# Point mutations in a nanobody modelled against an RNA-binding protein

A phenylalanine sits beside a leucine in a loop near the C-terminus of the target, an RNA-binding protein or one domain of it. The pair forms a hydrophobic patch in a site otherwise rich in charged and polar side chains. The binder was a 122-residue nanobody (VHH). Nothing here was measured: all structures and effects on binding were computed.

Target sequence: MNLTVRNIAESCSEQEVREFLTRELGHYAKNVEVVDAGTPGAYATVELDADVPYVGDVIARQIQGKQLGGQPLEASADLFTDEPPPDAS

Starting nanobody: QVQLQESGGGSVQAGGSLTLSCAASGYSISGYDMGWFRQAPGKENEGVAAIYSPSNFPTYADSVKGRFTISRDNAKDTVYLRMNSLKPEDTAIYYCASRKYDYSLGSYEYYWGQGTQVTVSS

Predicted complex (target, then binder):
Amino acid sequence: MNLTVRNIAESCSEQEVREFLTRELGHYAKNVEVVDAGTPGAYATVELDADVPYVGDVIARQIQGKQLGGQPLEASADLFTDEPPPDAS
Amino acid sequence: QVQLQESGGGSVQAGGSLTLSCAASGYSISGYDMGWFRQAPGKENEGVAAIYSPSNFPTYADSVKGRFTISRDNAKDTVYLRMNSLKPEDTAIYYCASRKYDYSLGSYEYYWGQGTQVTVSS
């Protein structure tokens, strides 16, 4: 299951982002990939070591809004890795 | 009260284009993550594209990158999937999805539309 981390400040280097996410997520972070660090489109993908459904939402909430480079991060579980219900209502 | 209704499906020859729409009612989509899934005959649901709030950051399945574009119009509470360079393997029922955070549950609540058929002939 993957976590996406967005709204990364342009002032943050790839190393700063990786270190922050590794520290915050601890053993849950199996892999951290940072893309386009130093640009407005910077984001990270975190592969989570989690076997229980919806754990990604709990972990994302722990990151959501945390400050890095003076800017609040956005985080959520990858929408595609959840099993959405087959019906609306 | 949340309702999602897809439209814009149909038949097209390979190499053609279609734009799917997903109209939301009963809420404003501006604070929600929105996405498109598809299910081809005999296959499991697969994610196609998502757009995450509040930054409106788009993501795509590898099989559609460079061909499909997701966008949203918050004033119309509508999410779009522009599909270019369509292939027969894109044939599927396409479903719009939304997730709403439920503060009383402390988790996301998921909603699906009814689906719209896309058929791509060779």

Numbering runs sequentially along each chain rather than following an antibody scheme. Each variant added one nanobody mutation to the baseline, the best design up to that point, and was compared with it.

## Ser107Arg

Ser107, in CDR3, had no stable contact with the target. The mutation was predicted to be inconsequential for binding and was not kept. The arginine lay against target Tyr54, while nanobody Tyr52 lost its hydrogen bond to target Asp78, so gains and losses may have cancelled.

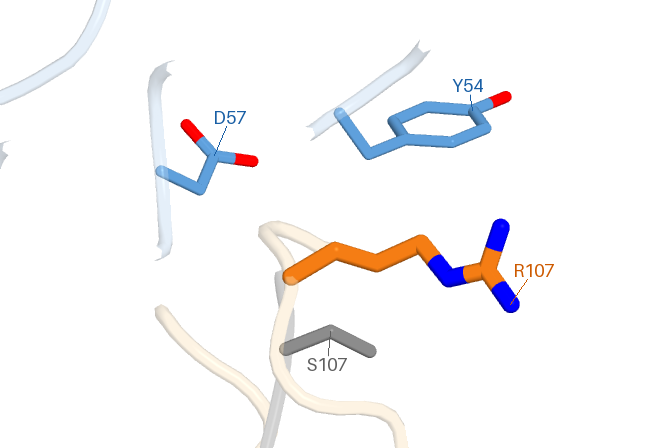
Ser107Arg near target Tyr54 and Asp57, with the old side chain in gray, the new one in orange and target residues in blue. These views use one predicted model apiece and draw its polar contacts as dashes; the text goes by what most predictions agree on, which may be fewer bonds.

## Tyr110Lys

Tyr110, also in CDR3, hydrogen-bonded to target Asp82 and packed against it and Pro85. With lysine, predicted binding held steady, and the baseline stayed. The lysine formed a salt bridge with Asp82 and touched target Glu83. A positive charge on this acidic loop apparently compensated for the missing ring.

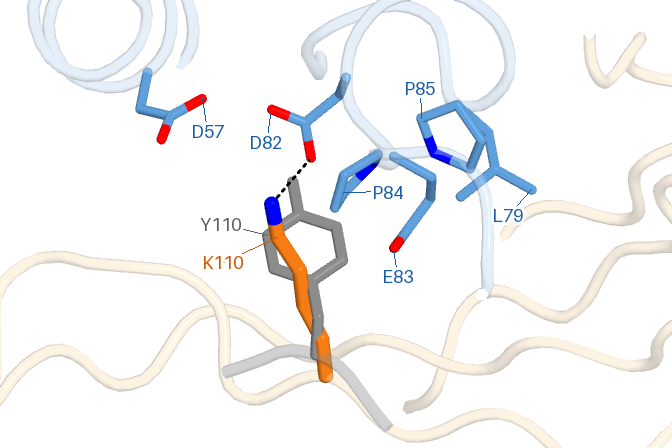
Tyr110Lys with target Asp57, Leu79 and Asp82 through Pro85.

## Ser55Leu

Ser55, in CDR2, hydrogen-bonded to target Glu74. The leucine variant had far lower predicted affinity and was discarded. It could not be placed reliably on the target. Leucine has no side-chain donor and probably left the glutamate facing a hydrophobic group.

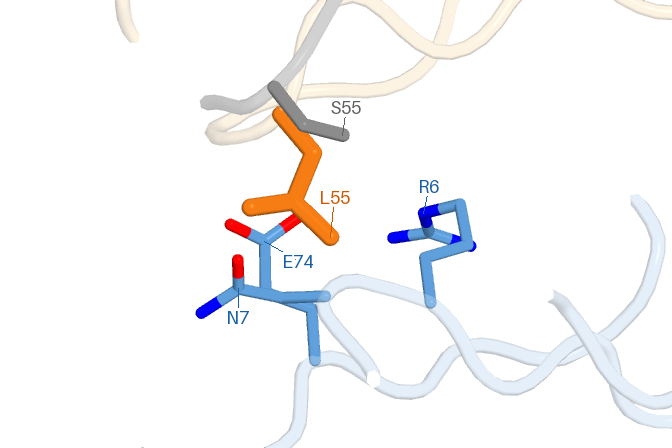
Ser55Leu, laid onto the baseline pose, with target Arg6, Asn7 and Glu74.

## Tyr52His

Tyr52, in CDR2, rested on target Arg6 and Leu79 and hydrogen-bonded to Asp78 and the Leu79 backbone. The sequence containing histidine was predicted to bind more tightly and became the baseline. His52 packed against Arg6 and Asp78 and hydrogen-bonded to target Ser76 and the Asp78 backbone.

The pose also shifted. Nanobody Phe37, Ala50 and Arg99 let go of Leu79, while nanobody Asp33 reached target Phe80, and Phe37 and Asn45 reached target Asp82. The smaller ring, able to donate and accept hydrogen bonds, may have fitted this polar surface better, although the wider rearrangement could also have contributed.

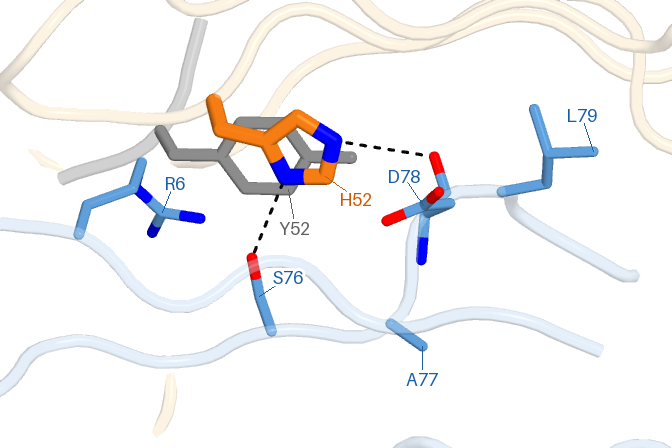
Tyr52His with target Arg6 and Ser76 through Leu79.

## Tyr110Asp

In the new baseline, Tyr110 lay against target Phe80 and Pro84 and hydrogen-bonded to the Thr81 backbone. Aspartate was predicted to be highly detrimental and was dropped. No dependable pose emerged. Because lysine had been tolerated, albeit in the earlier pose, repulsion from target Asp82 and its acidic neighbours seemed a likelier cause than loss of the ring alone.

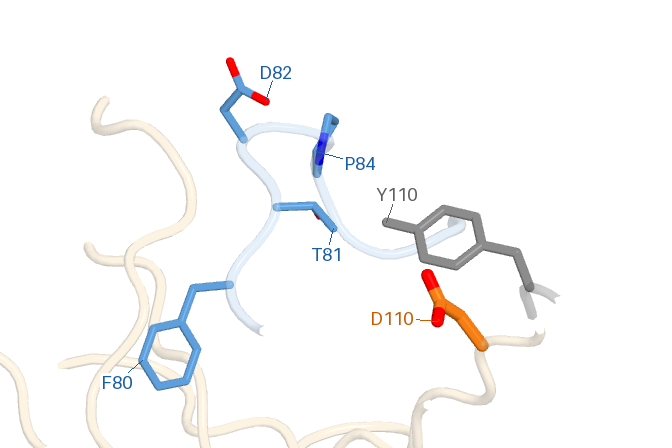
Tyr110Asp with target Phe80, Thr81, Asp82 and Pro84.

## Pro54Lys

Pro54, in CDR2, packed against target Glu74. Lysine proved very harmful to predicted binding and was not adopted. The complex could not be modelled with confidence, despite the complementary charge. Proline may have been holding the loop in a shape that positioned its neighbours.

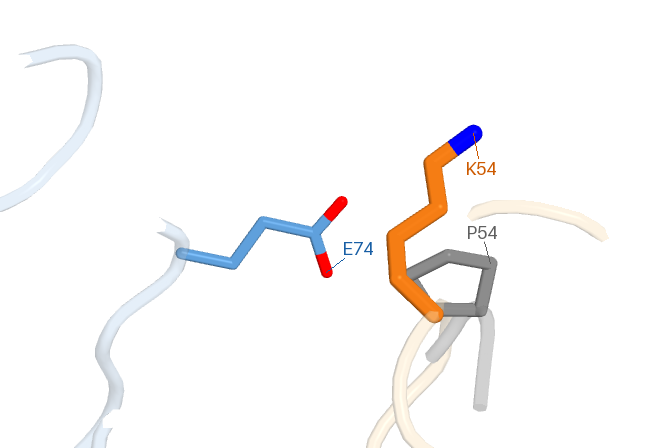
Pro54Lys, laid onto the baseline pose, with target Glu74.

## Phe57Tyr

Phe57, in CDR2, covered the target strand residues Thr4, Arg6 and Tyr43. Introducing tyrosine gave looser modelled binding, so phenylalanine stayed. The new ring retained only Thr4, and nanobody Asp33 and Phe37 lost their contacts with target Phe80 and Asp82, respectively. The added hydroxyl may have displaced the ring from its seat.

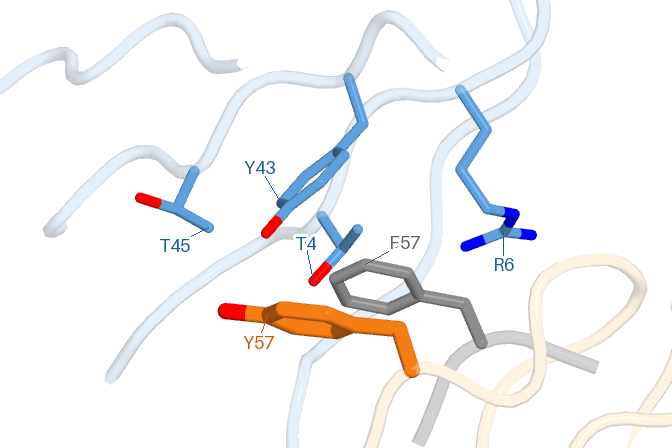
Phe57Tyr with target Thr4, Arg6, Tyr43 and Thr45.

## Met34Arg

Met34, in CDR1, only grazed target Phe80. Computed affinity was lower with arginine, and the variant was set aside. Arg34 was equally marginal at the interface. The backbone of nanobody Gly106 gained a hydrogen bond to target Arg61, but nanobody Tyr108 left Arg61 and Pro85, and Asp33 left Phe80. Position 34 usually points into a nanobody's core, so a charge there may have disturbed the loops indirectly.

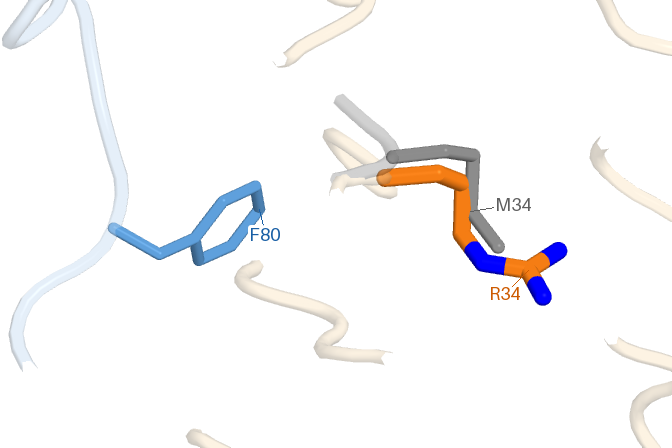
Met34Arg with target Phe80.

## Ala50Pro

Ala50, at the start of CDR2, packed against target Phe80. The proline-containing sequence was expected to bind far more loosely and was rejected. Its position on the target was uncertain. Proline adds bulk and removes a backbone hydrogen-bond donor, either of which could have distorted the surface beneath Phe80.

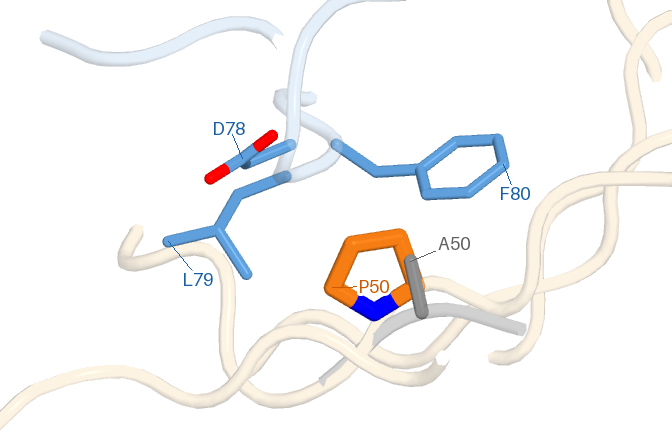
Ala50Pro, laid onto the baseline pose, with target Asp78, Leu79 and Phe80.

## Ser107Thr

By this stage, Ser107 touched Asp87 and hydrogen-bonded to Ser89 at the target's C-terminus. Threonine was predicted to be beneficial and was carried forward. Thr107 had no persistent target contact, so the contacts did not explain the gain. Its branched side chain might have steadied CDR3 in a way that serine and arginine did not.

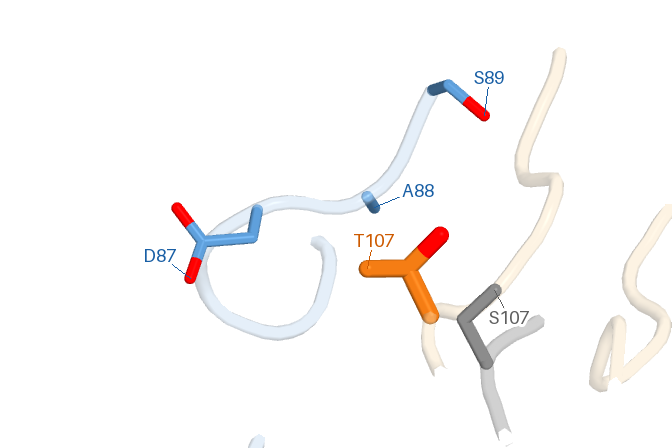
Ser107Thr with target Asp87, Ala88 and Ser89.

## Ser55Arg

Ser55 still hydrogen-bonded to target Glu74. For predicted binding, arginine was an improvement, and it joined the baseline. Arg55 packed against Glu74, formed a salt bridge with it and hydrogen-bonded to target Asn7. Taken with the leucine result, this suggested that the position had room for a long side chain, provided it offered the glutamate a polar partner.

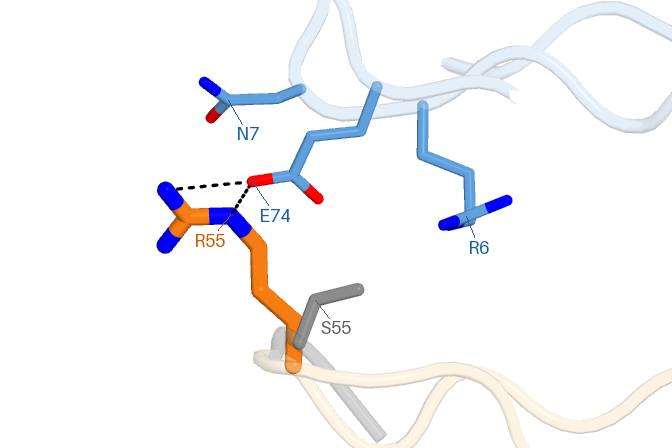
Ser55Arg with target Arg6, Asn7 and Glu74.

## Ser53Asp

Ser53, in CDR2, hydrogen-bonded through its backbone to target Arg6. With aspartate, modelled binding became much looser, and the mutation was abandoned. Asp53 scarcely reached Arg6 and formed no salt bridge. New contacts elsewhere, from nanobody Arg99 to the target's Leu79 backbone and from nanobody Tyr108 to target Pro85 and Ala88, did not compensate. The carboxylate may have altered the turn that presented the backbone to Arg6.

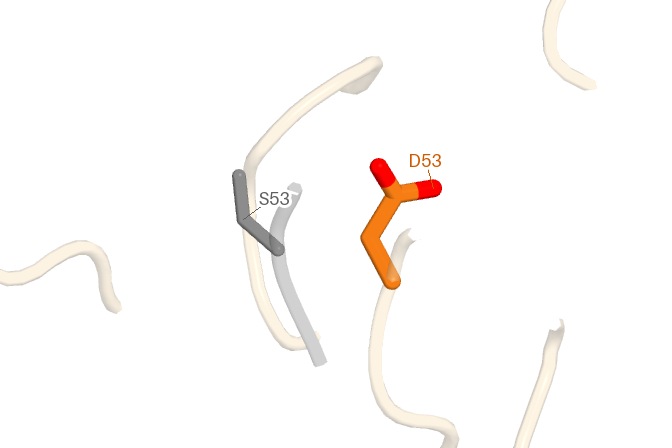
Ser53Asp, with no target residue close enough to be drawn.

## Ala97Ile

Ala97, at the base of CDR3, packed against target Phe80. The isoleucine variant had lower predicted affinity and was not retained. Ile97 touched both Phe80 and target Thr81, and nanobody Asp33 and Asn45 gained contacts with the same loop. However, nanobody Ser53 lost its backbone hydrogen bond to target Arg6, and nanobody Trp112 lost target Pro84. Extra bulk beside Phe80 may have pushed the partners out of register.

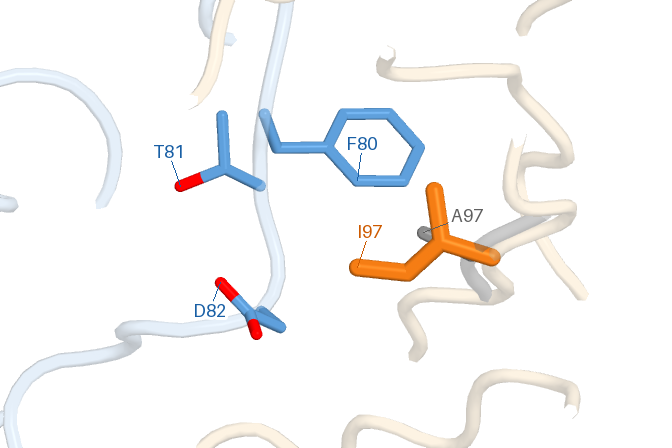
Ala97Ile with target Phe80, Thr81 and Asp82.

## Arg99Val

Arg99, in CDR3, formed a salt bridge with target Asp57, hydrogen-bonded to the Ala77 backbone and lay against Phe80. The sequence containing valine was predicted to bind much more weakly, so arginine remained. No well-defined pose was obtained. Short and uncharged, valine presumably could not replace a side chain linking the target's helix, strand and loop.

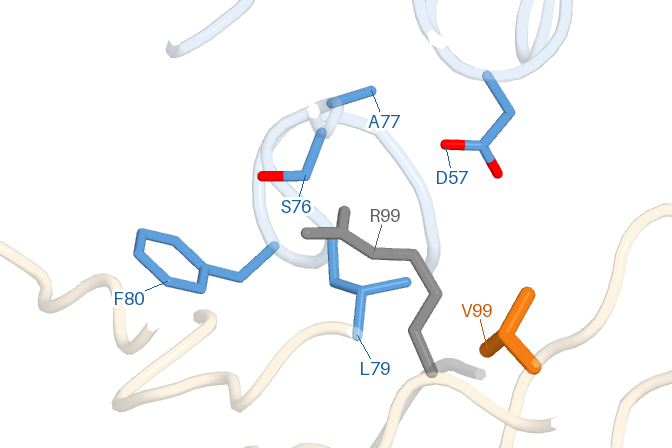
Arg99Val with target Asp57, Ser76, Ala77, Leu79 and Phe80.

## Tyr103Ser

Tyr103, in CDR3, leaned on Arg61 of the target helix. Serine was predicted to be roughly neutral, leaving the baseline unchanged. Ser103 made no lasting contact. The ring was probably dispensable because nanobody Tyr101 and Tyr108 also covered Arg61.

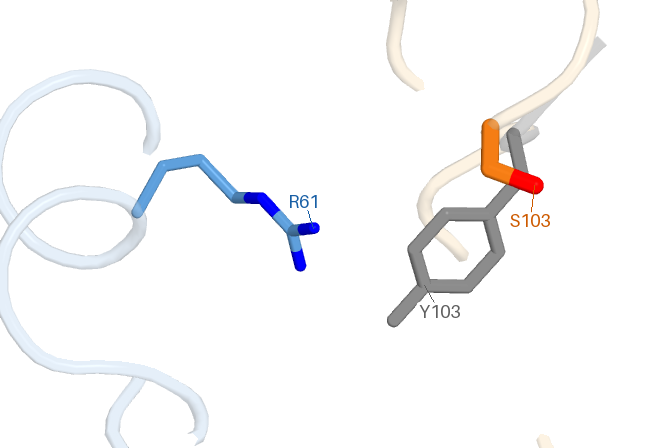
Tyr103Ser with target Arg61.

## Ala50Ser

Ala50 continued to pack against target Phe80. The substitution was severely harmful to computed binding and was discarded. The models gave no trustworthy placement. Serine adds only a hydroxyl, which may have been buried against the aromatic ring without a partner. Together with the proline result, this pointed to a narrow tolerance for both shape and polarity.

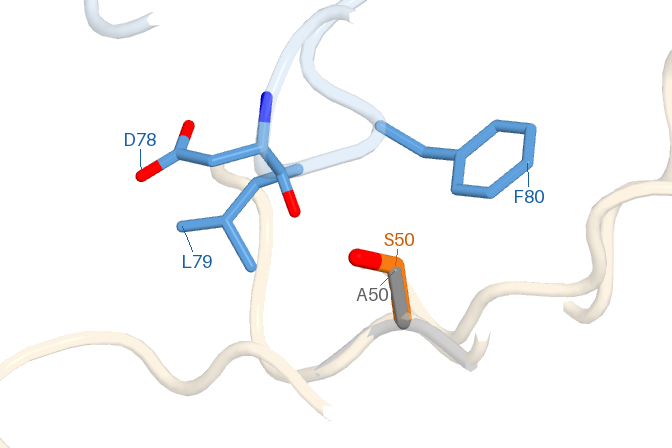
Ala50Ser, laid onto the baseline pose, with target Asp78, Leu79 and Phe80.

## His52Leu

His52 touched target Thr4, Arg6 and Asp78 and hydrogen-bonded to Ser76 and the Asp78 backbone. Introducing leucine sharply loosened predicted binding, and histidine was kept. The variant had no convincing pose. Tyrosine and histidine had both supplied a flat ring with hydrogen-bonding ability, and leucine's lack of either probably explained the loss.

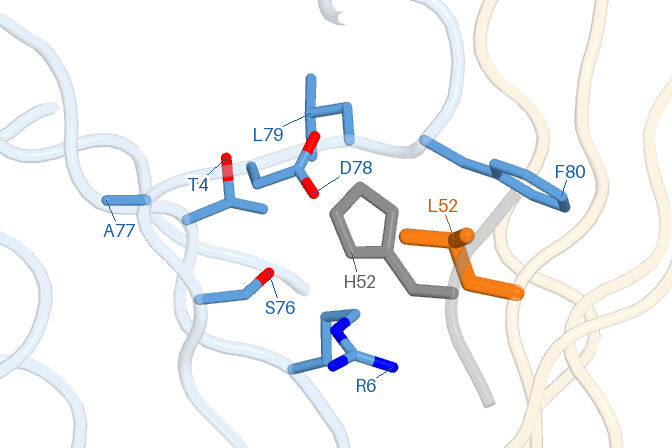
His52Leu with target Thr4, Arg6 and Ser76 through Phe80.

## The resulting design

The best design carried Tyr52His, Ser107Thr and Ser55Arg. It was predicted to bind far better than the starting nanobody, with moderate confidence in the modelled interface.

Final nanobody: QVQLQESGGGSVQAGGSLTLSCAASGYSISGYDMGWFRQAPGKENEGVAAIHSPRNFPTYADSVKGRFTISRDNAKDTVYLRMNSLKPEDTAIYYCASRKYDYSLGTYEYYWGQGTQVTVSS

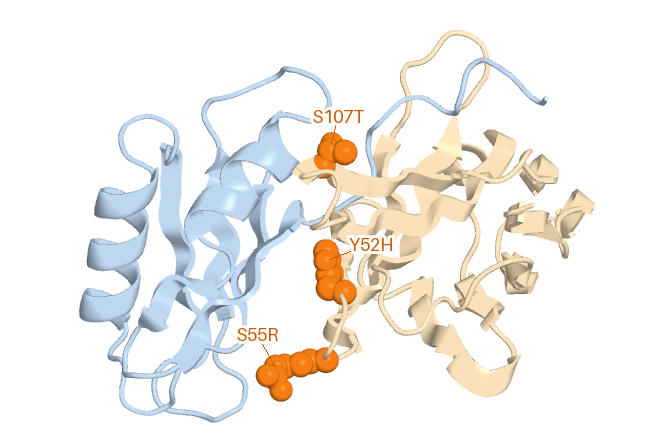
The final complex, with the target in pale blue, the nanobody in pale orange and the side chains that differ from the start as orange spheres.

## What the predictions favored at this site

Around target Phe80, the predictions favored small nonpolar side chains at nanobody positions 50 and 97, alongside framework Phe37. Nanobody Arg99 bordered the same ring and appeared to need its length and charge to reach target Asp57 and the Ala77 backbone.

Against the target's strands, they favored a compact polar ring at nanobody position 52, facing target Ser76 and Asp78, and a positively charged donor at 55, facing target Glu74 and Asn7. Nanobody Ser53, Pro54 and Phe57 were best left in place against target Arg6, Glu74 and Tyr43. In CDR3, threonine was preferred at 107 for reasons the contacts did not reveal, whereas Tyr103 was expendable and position 110 tolerated lysine in the starting pose.

The predictions disfavored leucine in place of the hydrogen-bonding residues at nanobody positions 52 and 55, aspartate at 53 or 110, and arginine at 34. They also argued against added hydroxyls at 50 or 57, proline at 50 and extra bulk at 97.